# Nanobody design against a bacterial DUF2188 domain-containing protein

Target sequence: MNRKVYDIAKGHDGEWKGTLRGASRPSVSAPTKAQALERTVEIAKNASLSQVVIHKENGVIQNERTYGADPRRFPG

Starting nanobody, numbered sequentially along the chain: QVQLQESGGGLVQPGGSLRLSCAASGDISRFFLLGWYRQSPGKQRELVATIDNDGETDHVYSVKGRFTISRENAKNAWYLQMNSLKPEDTGVYYCHAWDYDFRSSWGQGTQVTVSS

Co-folded model of the target and the binder:
């Protein structure tokens, strides 16, 4: 199963981007992290298997989540 | 499920100030991004400001310099200090949080009315 991985990070133009890993252009561009996150999560939930990785401005990973057919963390 | 409750709304004159509070029923360390949204009559709900788990803040252009988001982990709360209020700021203000499973939690809203 091919997993689509979207990275949310601040671009050089100051806008937050949601970019499919390996793509040359972002799928999402928004003025704030929250707006980029909302739009990217919406896209990711429509894929059969996907992951969203959110980065701080300094590039460090802040959080990540997998959607779709992959087993999720167990509730608890 | 953590419940969120806003307070601090009300009627204020243009140029005035209000401080909104969001109280959580549980430990807010479970959230990686806290925020405030607002909805004016006849408009879509819009983001106002966010603060993350390291205290990094972001504010939309229309409120930058006038509004300040802050958090108080020990009280399981976050705040929106609103200065230099304008009639355009009138609306229902909602607190919001993303948890580490990327689930949203919303408050019920508090009315802010800026009118002479």
């Amino acid at each position: 199963m091919n997993r689509k991985v979207y990275d949310i990070a601040k671009g050089h133009d100051g806008e937050w981007k949601g970019t499919l890993r390996g793509a040359s252009r972002p799928s999402v561009s928004a003025p704030t992290k929250a707006q980029a996150l909302e739009r990217t999560v919406e896209i990711a939930k429509n894929a059969s298997l996907s992951q969203v990785v959110i980065h701080k401005e300094n590039g460090v990973i802040q959080n990540e989540r997998t959607y779709g057919a992959d087993p999720r963390r167990f509730p608890g | 499920q953590v419940q969120l409750q806003e307070s601090g709304g009300g009627l204020v004159q243009p140029g005035g100030s209000l401080r909104l509070s969001c109280a959580a029923s549980g430990d807010i360390s479970r959230f990686f991004l806290l925020g405030w949204y607002r909805q004016s009559p006849g408009k879509q709900r819009e983001l106002v400001a966010t603060i993350d788990n390291d205290g990094e803040t972001d504010h939309v252009y229309s409120v930058k310099g006038r509004f300040t988001i802050s958090r108080e982990n020990a009280k399981n709360a976050w705040y929106l200090q609103m200065n230099s209020l304008k009639p355009e700021d009138t609306g229902v203000y909602y607190c919001h949080a993303w948890d580490y499973d990327f689930r949203s939690s919303w408050g019920q809203g508090t009315q802010v009315t800026v009118s002479s």

Everything said here about binding, structures and outcomes alike, comes from computational prediction rather than measurement.

1. The first design carried T50N+F102W. In the binder's CDR2, T50 had only grazed target A34, while F102 in CDR3 lay against target L37, V41, V52 and N63 to R65. The design ranked far higher and became the parent sequence. N50 hydrogen-bonded to the backbone of target K33 and A34. W102 kept the old contacts, reached target I54 and hydrogen-bonded to the E64 backbone. Both new side chains probably helped, since an amide suits exposed backbone and an indole offers a broad nonpolar face plus an NH donor.

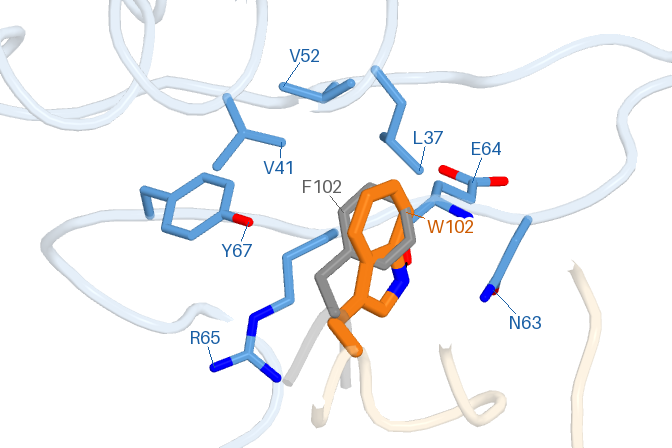
F102W is shown among target L37, V41, V52 and R65, with the old side chain gray, the new one orange and target residues blue. In every panel, a dashed line is a polar contact in that particular model; the text goes by what most predictions agree on, which may be fewer bonds.

2. D58A removed a CDR2 carboxylate that hydrogen-bonded to target W16 and the K33 backbone and rested on T32. The modelled interaction became much weaker, and no reliable pose emerged. Alanine's side chain cannot accept hydrogen bonds, so these were probably an important anchor.

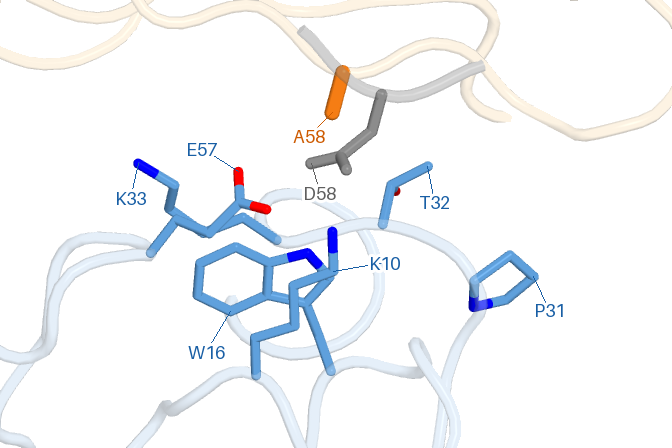
D58A is shown near target W16, T32 and K33.

3. D52K+E56N altered CDR2, where D52 formed a salt bridge with target K33 and E56 hydrogen-bonded to the backbone of target E57, close to its like charge. This design ranked far lower, with its placement uncertain. A lysine facing target K33 would turn attraction into repulsion, though E56N may have contributed.

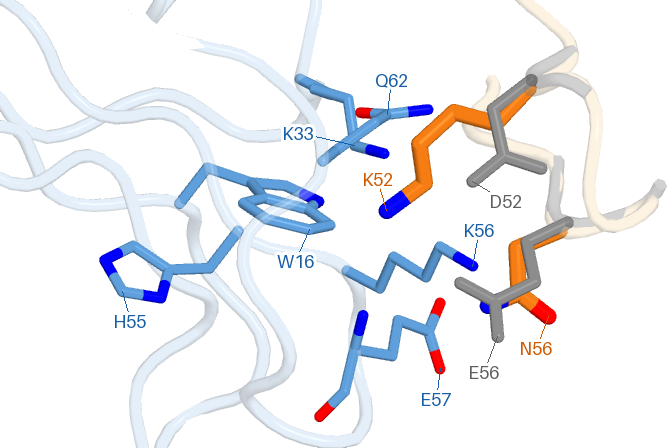
D52K+E56N is overlaid on the parent's pose near target K33, K56 and E57.

4. In D54L+D58E, the replaced CDR2 residues were D54, which paired with target K56, and D58, which bonded to target W16 and K33. A far lower rank followed, without a dependable model of the complex. Leucine could not keep the salt bridge, and the longer glutamate may have overshot its partners.

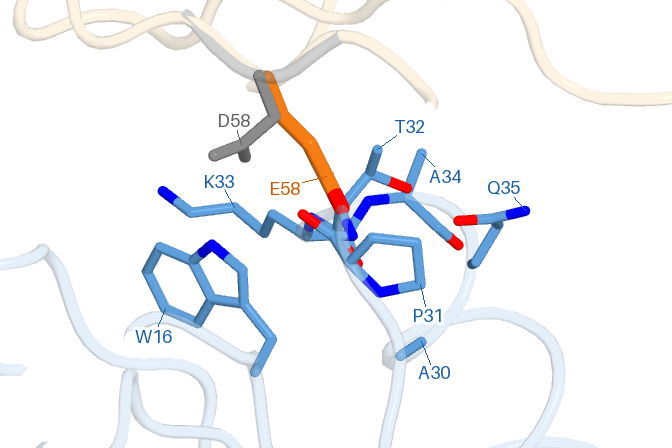
D58E is overlaid on the parent's pose beside target W16, T32 and K33.

5. F32L+W102F changed CDR1 residue F32, which touched target L37, I54 and Q62, along with the tryptophan covering the neighbouring patch. The modelled interaction weakened sharply and the pose became uncertain. Losing the indole's reach and hydrogen bond was a plausible cause, but the leucine's share was unknown.

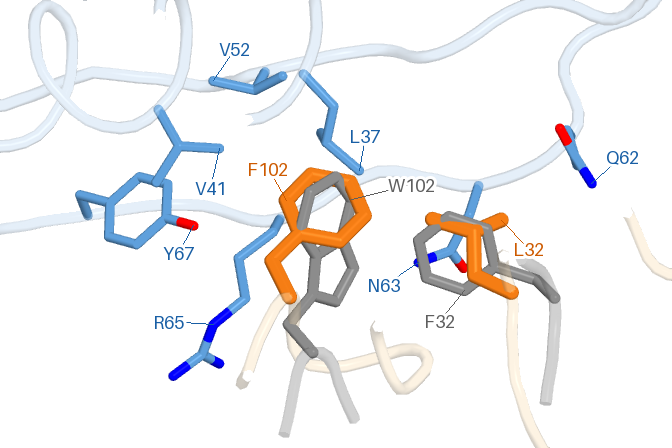
F32L+W102F is shown with target L37, V41, V52 and Q62.

6. D54R+Y100E replaced the acidic partner of target K56 and a CDR3 tyrosine whose backbone hydrogen-bonded to target N63. The pair ranked far below the parent sequence and yielded no trustworthy pose. Arginine beside target K56 was probably repelled, although the glutamate was not tested separately.

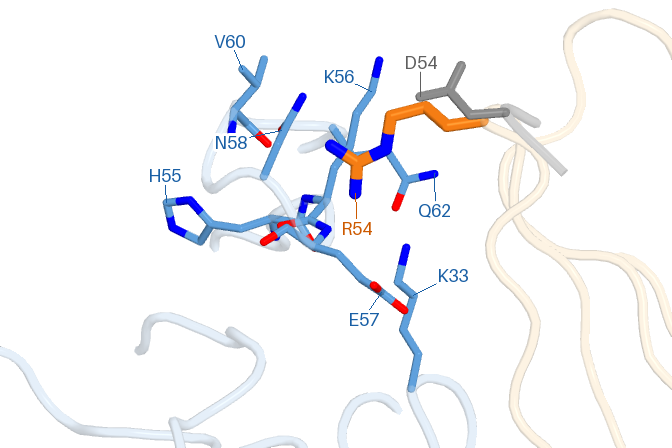
D54R is overlaid on the parent's pose near target K56 and E57.

7. E56D+W102F shortened the acid lying against target E57 and shrank the ring that reached target I54 and E64. The design ranked lower. D56 barely met target E57, while F102 kept most of the packing but lost target I54 and the hydrogen bond to E64. Either loss could have accounted for the decline.

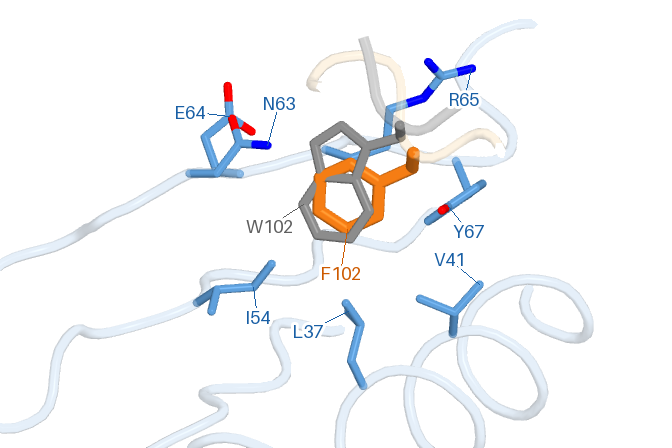
W102F is shown among target L37, V41, I54 and E64.

8. N53P+Y100N changed N53 in CDR2, which hydrogen-bonded to target Q62, and Y100, whose backbone bonded to target N63. The modelled interaction grew stronger, and this became the parent sequence. Both new residues only brushed their former partners, so their contacts did not explain the gain. Proline may have steadied the CDR2 loop, but neither mutation was tested alone.

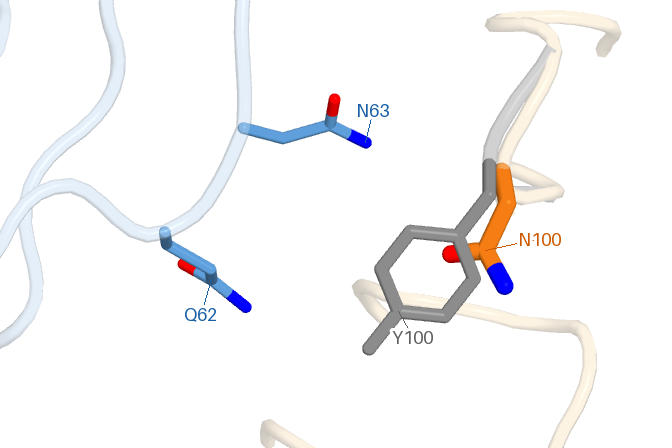
Y100N is shown beside target Q62 and N63.

9. N50T+N100Y restored starting residues in place of N50, bonded to the backbone of target K33 and A34, and N100, in faint contact with target N63. It ranked far lower. Y100 regained its backbone hydrogen bond, but T50 had no stable contact, and binder D58 lost its packing on target W16 and a salt bridge to K10 seen in the parent sequence. Threonine was probably too short to bond like asparagine.

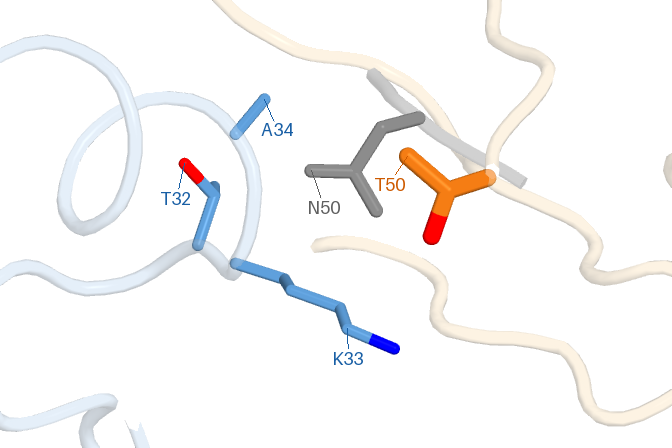
N50T is shown next to target T32, K33 and A34.

10. N50I+D101S replaced the same asparagine and a CDR3 aspartate whose backbone hydrogen-bonded to target R65. The modelled interaction was much weaker, with no well-defined pose. Isoleucine offered no polar group to the target backbone, making it the likelier cause, since serine could in principle have kept a main-chain bond.

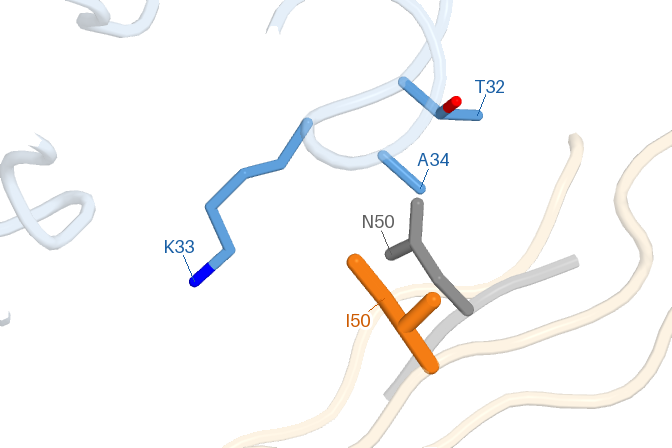
N50I is shown beside target T32, K33 and A34.

11. L33R+D58L changed a CDR1 leucine resting on target K33 and A34, and the aspartate engaging target K10, W16, T32 and K33. The rank fell steeply, and the binder could not be placed with confidence. Leucine lacked the hydrogen-bond acceptors of D58, and arginine may also have been repelled by target K33.

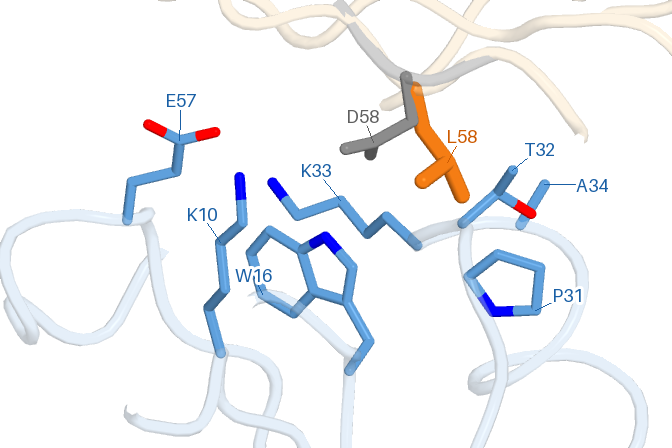
D58L is overlaid on the parent's pose near target K10, W16 and K33.

12. F32N+E56R replaced the ring against target L37, I54 and Q62 and the acid beside target E57. The design ranked far lower and had no reliable pose. Arginine might have been expected to attract target E57, but any such benefit was outweighed. Polar asparagine may have suited the partly nonpolar site poorly, or arginine may have come too near target K56.

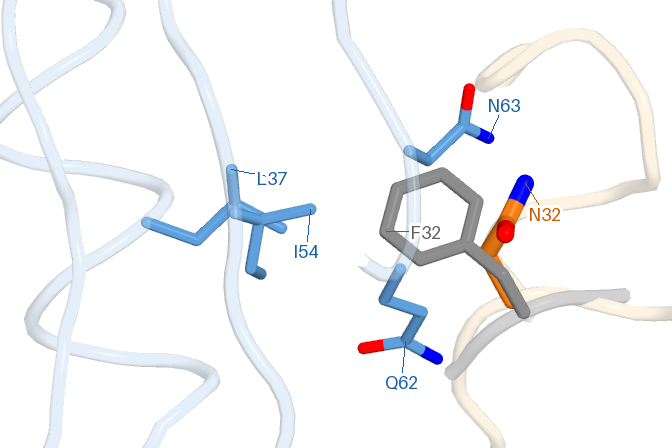
F32N is overlaid on the parent's pose by target L37, I54 and Q62.

13. D58I+H59S changed the aspartate bonded to target W16 and K33 and its CDR2 neighbour, which scarcely touched target T32. The modelled interaction became far weaker, leaving the pose unresolved. Since H59 made so little contact, the loss of the carboxylate was the more likely explanation.

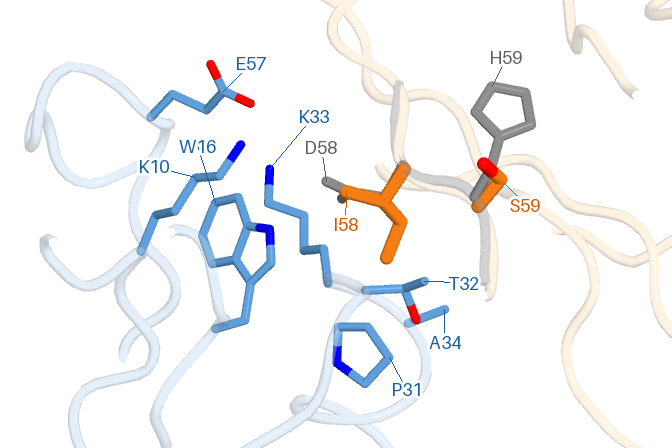
D58I+H59S is overlaid on the parent's pose near target W16, T32 and K33.

14. F32I exchanged the ring on target L37, I54 and Q62 for a smaller, branched side chain. This design ranked higher and became the parent sequence. I32 kept the backbone hydrogen bond to target Q62 and packed against N63. Binder L33, D52 and P53 gained packing on target L37, K33 and Q62, respectively, although binder Y37 lost target E38 and binder D58 lost target K10. The compact side chain may have let the neighbouring loops settle closer.

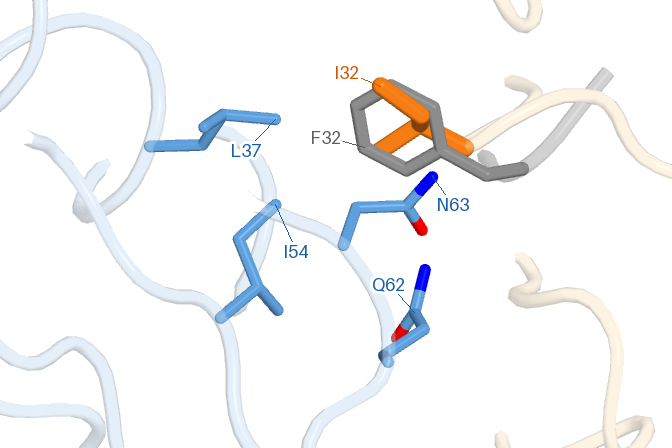
F32I is shown with target L37, I54, Q62 and N63.

15. N50T+W102F reverted the residues that hydrogen-bonded to the target backbone at K33, A34 and E64. The result ranked far below the parent sequence. T50 just skimmed target A34, F102 lost target V41 and the bond to E64, and binder D58 lost its bond to target W16. This echoed the first design, supporting the pair without separating its members.

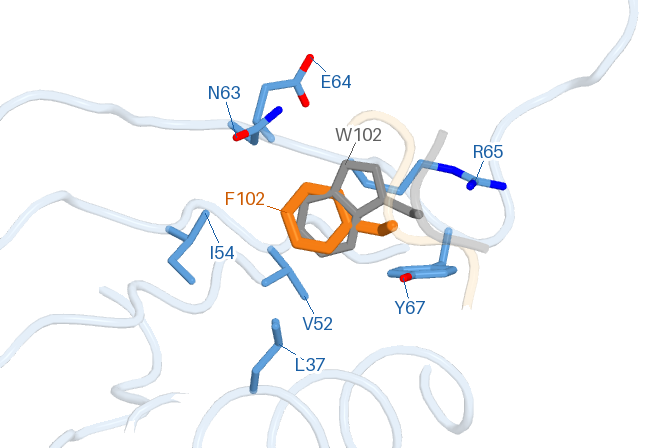
W102F is shown among target L37, V52, I54 and E64.

16. D58P put proline in place of the aspartate that rested on target T32 and bonded to W16 and K33. The modelled interaction weakened greatly, with no credible pose. Proline removed the carboxylate and may also have distorted the backbone.

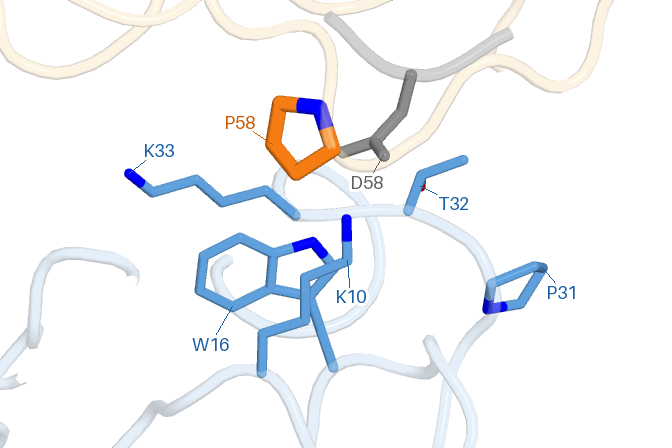
D58P is overlaid on the parent's pose near target W16, T32 and K33.

Design 14, carrying F32I+T50N+N53P+Y100N+F102W, was the best overall. It ranked far higher than the starting nanobody, and its interface was predicted with confidence.

Final sequence: QVQLQESGGGLVQPGGSLRLSCAASGDISRFILLGWYRQSPGKQRELVANIDPDGETDHVYSVKGRFTISRENAKNAWYLQMNSLKPEDTGVYYCHAWDNDWRSSWGQGTQVTVSS

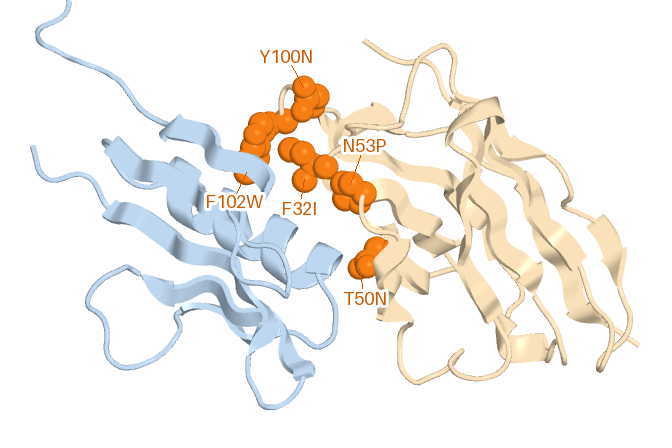
The final complex is shown with the target pale blue, the binder pale orange and the side chains that differ from the start as orange spheres.

The predictions favor a binder that combines precise polar contacts from CDR2 with a large aromatic residue in CDR3. The clearest preference is for aspartate at binder position 58, facing target W16 and the K33 backbone. Alanine and proline each ranked far lower alone, as did glutamate, leucine and isoleucine in double mutants. Asparagine is favored at binder position 50, against the backbone of target K33 and A34, and tryptophan at 102, over target L37, V41, V52 and I54, though both were only tested alongside other mutations.

The models also favor keeping binder D52 and D54 opposite target K33 and K56, and avoiding positive charge at those positions. At binder position 32, isoleucine is preferred to phenylalanine, but small size alone may not suffice, since the designs with leucine or asparagine ranked far lower. Binder P53 and N100 are favored as a pair, for reasons their contacts leave open.